Our target is a DUF2218 domain-containing protein from Nocardia.

Target sequence: MPIIEARITTAEPDRYLRQFRKHATAMASPRAHTMRMHGTNPIARGEVRLRVDATDTRTTIHFDPWGSCTISADKDLLVVRITATDDLALQQIRDTITRDLDRFGRGALTADWREADDAGTTAGEAVR

Starting minibinder: SRARELLRRFRRIERDIRREGRVSKAQFRRLRSAFREYDELARAGSEDLSEEEQEELLYYEGFYLDIFLAMLERQRAQQ

Every structure here is predicted, and every verdict on binding is computed from those structures, not measured.

We begin with L69V, and its predicted effect on affinity is detrimental. Leu69, on the binder's third helix, rests against the target's Trp66 and Ala89. With valine, the complex cannot be modelled reliably, so we can only infer that the shorter side chain fits this hydrophobic patch poorly. We keep leucine.

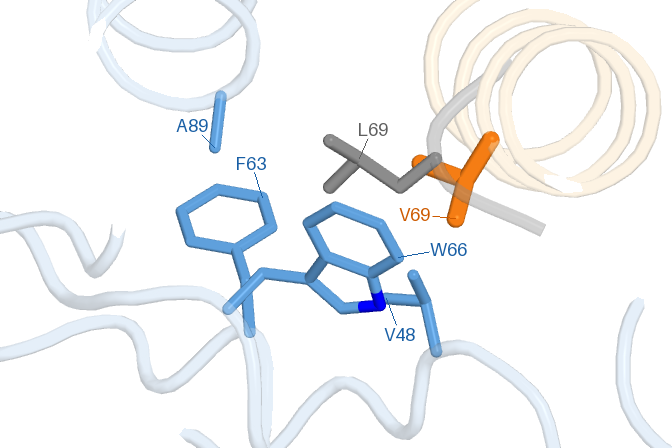
L69V, with the old side chain gray, the new one orange, and target Val48, Phe63, Trp66 and Ala89 blue. The close-ups each come from a single predicted structure, whose polar contacts are dashed; a bond that most other predictions lack is treated as absent in the text.

The D66L variant looks like a far better binder than the starting design in the prediction. On the third helix, aspartate meets only the target's Val48; leucine also reaches its Arg49, Leu50, Phe63 and Trp66. The binder repositions, bringing its Ala70 and Glu73 to that tryptophan too. This largely nonpolar patch probably welcomes leucine because burying a charge is costly. We carry D66L forward.

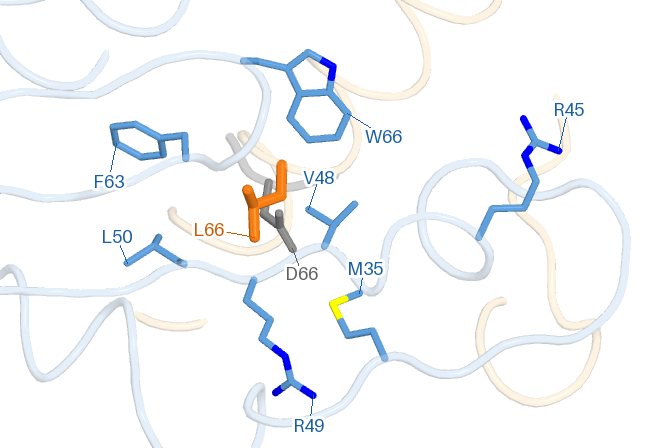
D66L among target Val48, Arg49, Leu50, Phe63 and Trp66.

If we introduce E56D, we expect much looser binding than for the best design so far. Glu56, on the binder's third helix, forms a salt bridge with target Arg31. Aspartate keeps the charge but is a carbon shorter, and it holds no lasting contact. The binder also shifts, its Leu66 leaving target Phe63. Reach seems to matter, and glutamate stays.

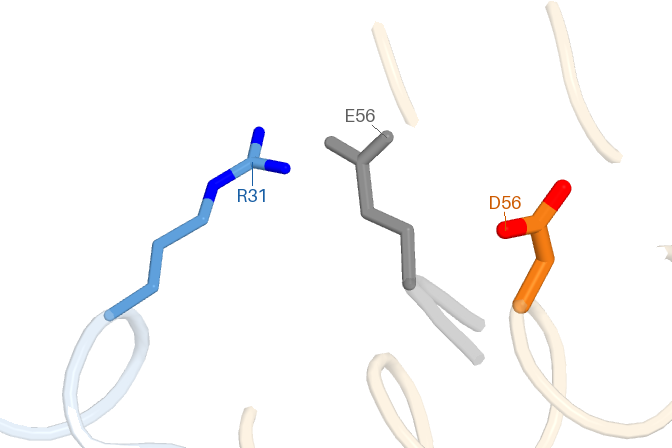
E56D beside target Arg31.

Next round, F35L against the best design so far: predicted to bind better. Phe35, on the binder's second helix, lies against target Arg99, whereas leucine has no stable partner. That loss hardly explains a gain. The benefit may come from the accompanying shift, in which binder Arg18 gains hydrogen bonds to the target's Thr34 and Arg31 backbone. We adopt F35L.

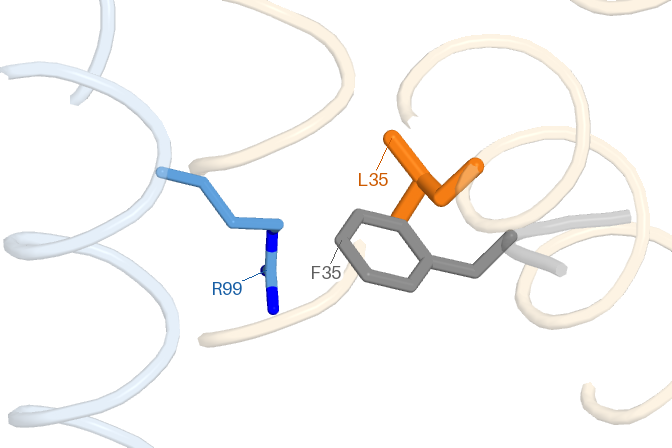
F35L beside target Arg99.

For S46L, the predicted outcome is essentially no change in affinity. Neither serine nor leucine at this binder loop position engages the target steadily, and although contacts elsewhere come and go, they bring no apparent advantage. We stay with serine.

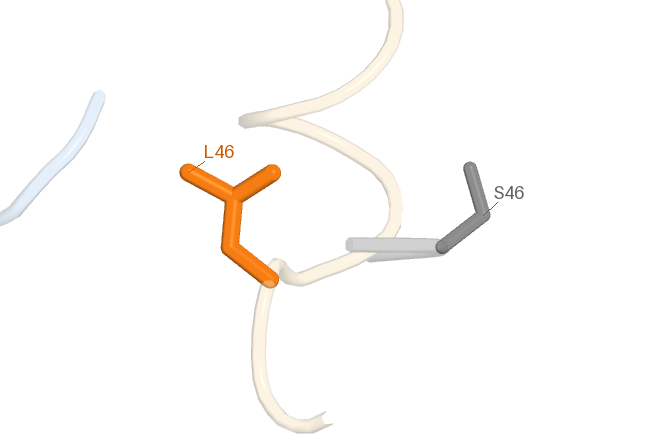
S46L, with the old binder laid onto the new pose and no target residue close enough to draw.

Versus the best design so far, R74Y is predicted to bind worse. Arg74, late in the binder's third helix, leans on target Met37 and Pro42 and hydrogen-bonds to the target backbone at His38 and Thr40. Tyrosine merely rests against that threonine. Arginine's flexible, donor-rich side chain probably suits this loop better, so we retain it.

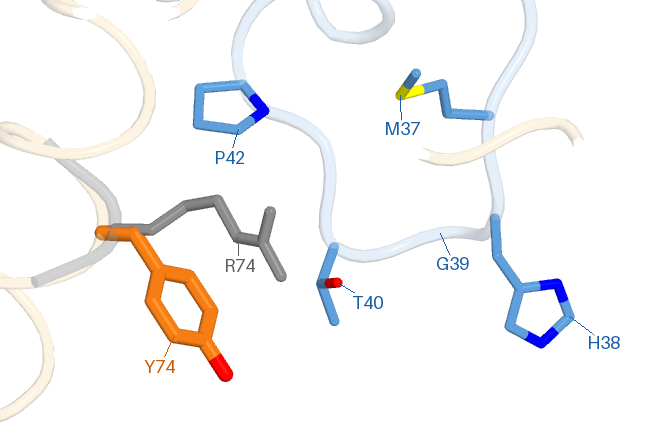
R74Y beside target Met37, His38, Thr40 and Pro42.

Now take E40R+L66D+E73R: the computed effect on affinity is strongly detrimental. Position 40, on the binder's second helix, stays out of steady contact. Binder Leu66, by now surrounded by target residues including Met35, Ile43, Val48 and Leu50, becomes an aspartate that only grazes the surface. Binder Arg73 keeps target Trp66 but loses glutamate's contacts with target Pro42 and Val48. Our earlier round makes L66D the leading suspect, though this combination cannot separate the three. We keep none.

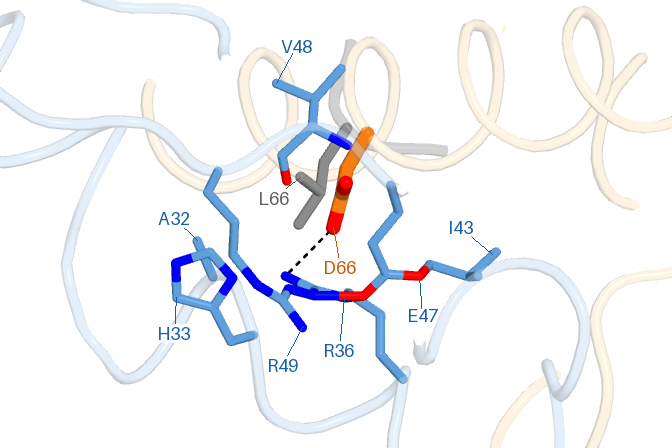
L66D among target Ala32, His33, Ile43, Glu47 and Val48.

The L65V variant looks, as modelled, like a worse binder than the best design so far. On the third helix, both side chains touch target Phe63, but valine trades target Gln92 for Thr96, and binder Phe68 loses target Leu88. The smaller side chain may fit less well in this setting, and we leave it aside.

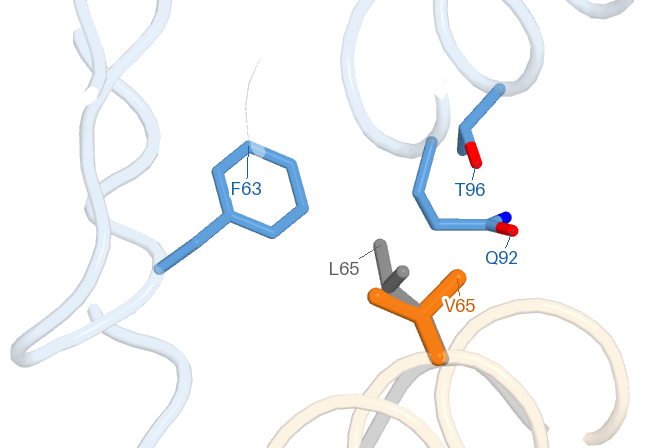
L65V beside target Phe63, Gln92 and Thr96.

If we introduce L72A, the prediction is looser binding. Leu72, near the end of the binder's third helix, covers target Trp66 and Ala89, while alanine just brushes target Leu88. The binder moves, and its Glu14 loses a salt bridge to target Arg31. Hydrophobic bulk appears useful here, so leucine remains.

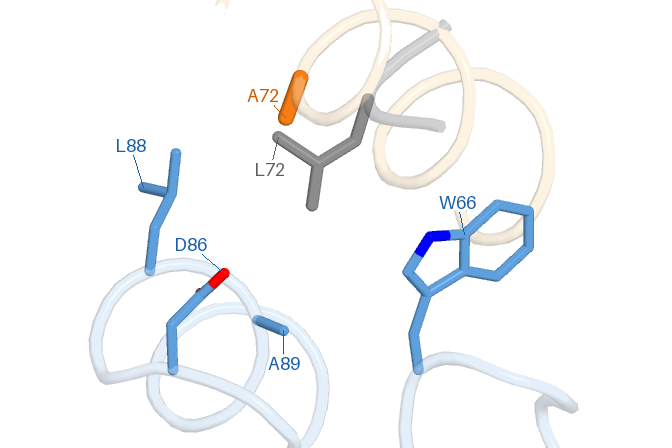
L72A among target Trp66, Asp86, Leu88 and Ala89.

Another round, Y64K+L66D+E73R against the best design so far: predicted to bind far worse. All three sit on the third helix. Binder Tyr64 skims target Gln92, whereas lysine puts a positive charge near target Arg99. Binder Asp66 again gives up leucine's extensive packing, and binder Arg73 makes only glancing contact. Charge repulsion and lost packing could both contribute, and we discard the set.

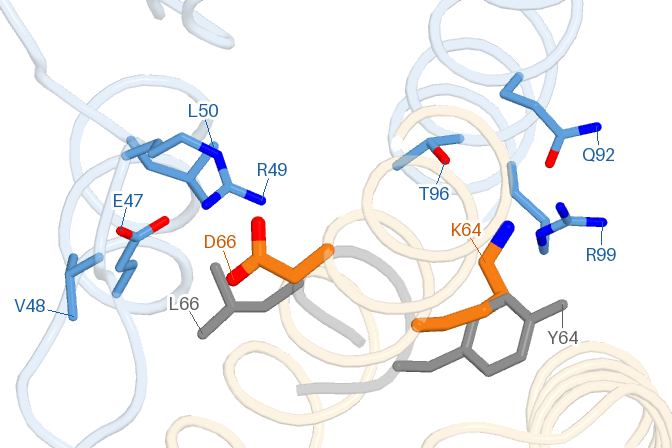
L66D and Y64K with target Val48, Arg49, Leu50, Gln92 and Arg99.

For G21R, the predicted outcome is a large loss of affinity. Gly21, in a binder loop, lightly touches target Arg36 and Met37. Arginine gains a backbone-to-backbone hydrogen bond with target His38, but binder Arg22 loses that histidine and binder Arg18 loses target Thr34. These exchanges do not readily explain so large a drop; perhaps the loop needs glycine's flexibility. We keep glycine.

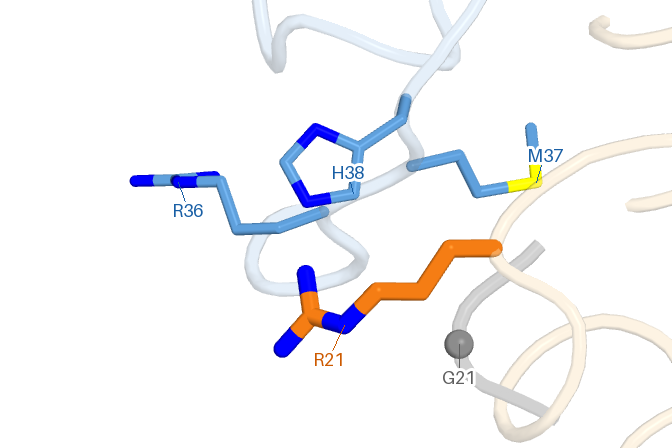
G21R beside target Arg36, Met37 and His38.

Versus the best design so far, L66I+L69M+R74Y is expected to bind worse. Along the binder's third helix, Ile66 loses leucine's contacts with target Met35, Val48 and Arg49. Binder Met69 gains target Val48 and Leu50, but gives up target Ala89 and a backbone hydrogen bond to target Trp66. Binder Tyr74 again lacks arginine's hydrogen bonds. Since R74Y is unfavorable alone, we cannot judge the other two, and none goes forward.

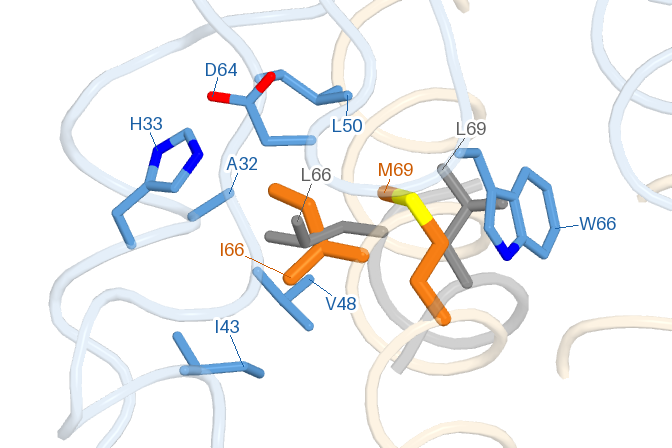
L66I and L69M among target Ala32, His33, Ile43, Val48, Leu50 and Trp66.

Now take I13L+Q54E+L65V: the predicted effect on affinity is beneficial. Position 13, on the binder's first helix, has no steady target contact either way. On its third helix, Glu54 gains a hydrogen bond to target His23 that glutamine lacks, while binder Val65 keeps target Phe63 and loses target Gln92. Binder Glu61 also gains a salt bridge to target Arg99. A carboxylate is a good partner for histidine, so Q54E is a plausible contributor, but nothing isolates it, and L65V alone is unfavorable. We carry all three forward together.

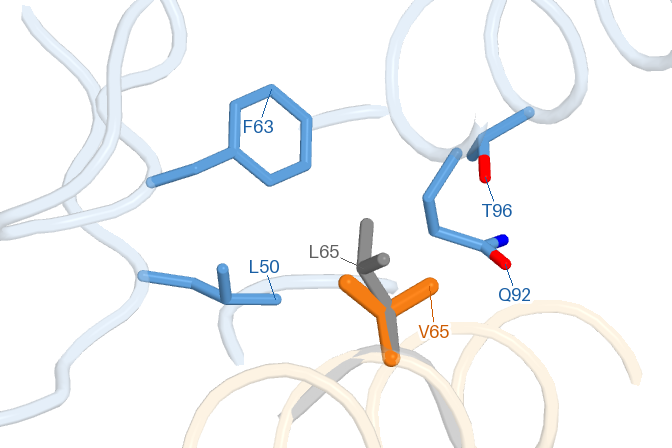
L65V among target Leu50, Phe63, Gln92 and Thr96.

On this new background, the S46L variant looks, by prediction, like neither a better nor a worse binder than the best design so far. Once again, neither side chain finds a lasting target partner from this loop, so leucine presumably has nothing to bury itself against. Serine stays.

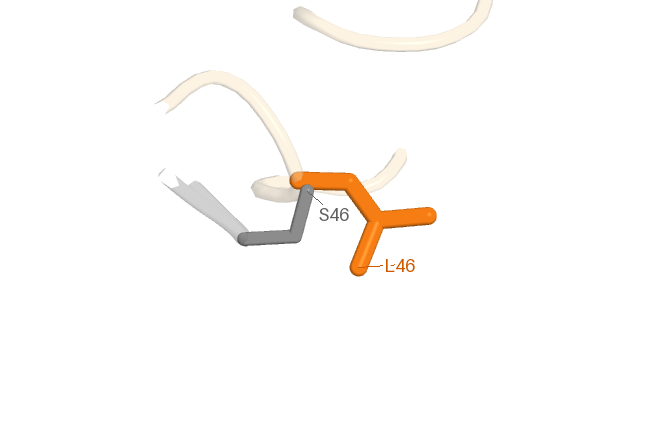
S46L, with no target residue near enough to show.

If we introduce Y64G, we expect much looser binding. Binder Tyr64 only skims target Gln92, and glycine makes no steady contact, so the contacts say little about a loss this large. Glycine tends to destabilize helices, and it may weaken the third helix or its packing within the binder. We keep tyrosine.

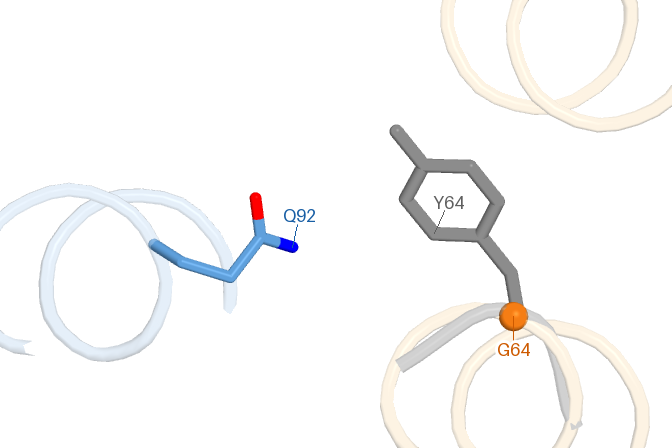
Y64G beside target Gln92.

Next round, E55K against the best design so far: predicted to bind about equally well. Glu55, on the binder's third helix, now only brushes target Lys22 and Ala26, and lysine brushes just the alanine. Its earlier salt bridge to target Lys22 is already gone in this design, which may be why reversing the charge matters little. Glutamate stays.

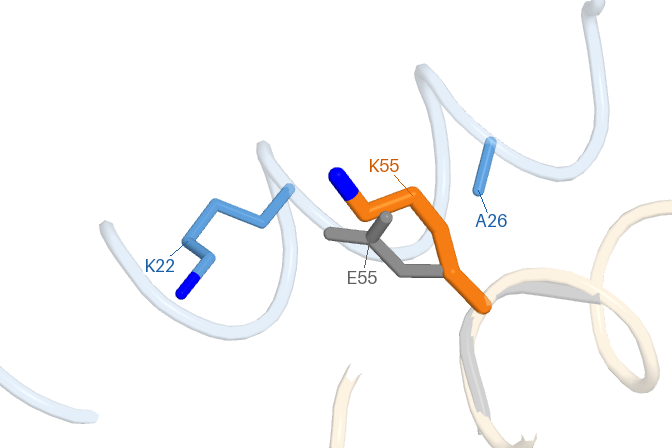
E55K beside target Lys22 and Ala26.

Our best design overall is therefore I13L+F35L+Q54E+L65V+D66L. It has a confidently modelled interface and is predicted to bind far better than the start.

Final sequence: SRARELLRRFRRLERDIRREGRVSKAQFRRLRSALREYDELARAGSEDLSEEEEEELLYYEGFYVLIFLAMLERQRAQQ

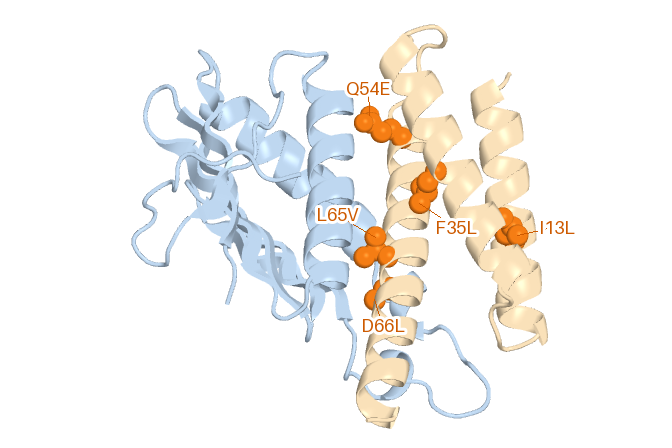
The final complex, with the target pale blue, the binder pale orange and the side chains changed from the start as orange spheres.

So what does this target want? The predictions favor a hydrophobic face on the binder's third helix: above all Leu66, against target Val48 and Leu50, then Leu69 and Leu72, around target Trp66. Around that face they favor polar side chains with reach, namely binder Arg74 for the target loop backbone at Thr40, and glutamate over aspartate at binder position 56. They also favor the binder's Gly21, Leu35 and Tyr64, for reasons direct contacts do not settle, and support its Leu13, Glu54 and Val65 only as a group.

Binder positions 46 and 55 appear indifferent to the mutations tried. What the predictions discourage in the binder is aspartate at 66, smaller side chains at 56, 69 or 72, tyrosine at 74, arginine at 21, and glycine in the helix at 64.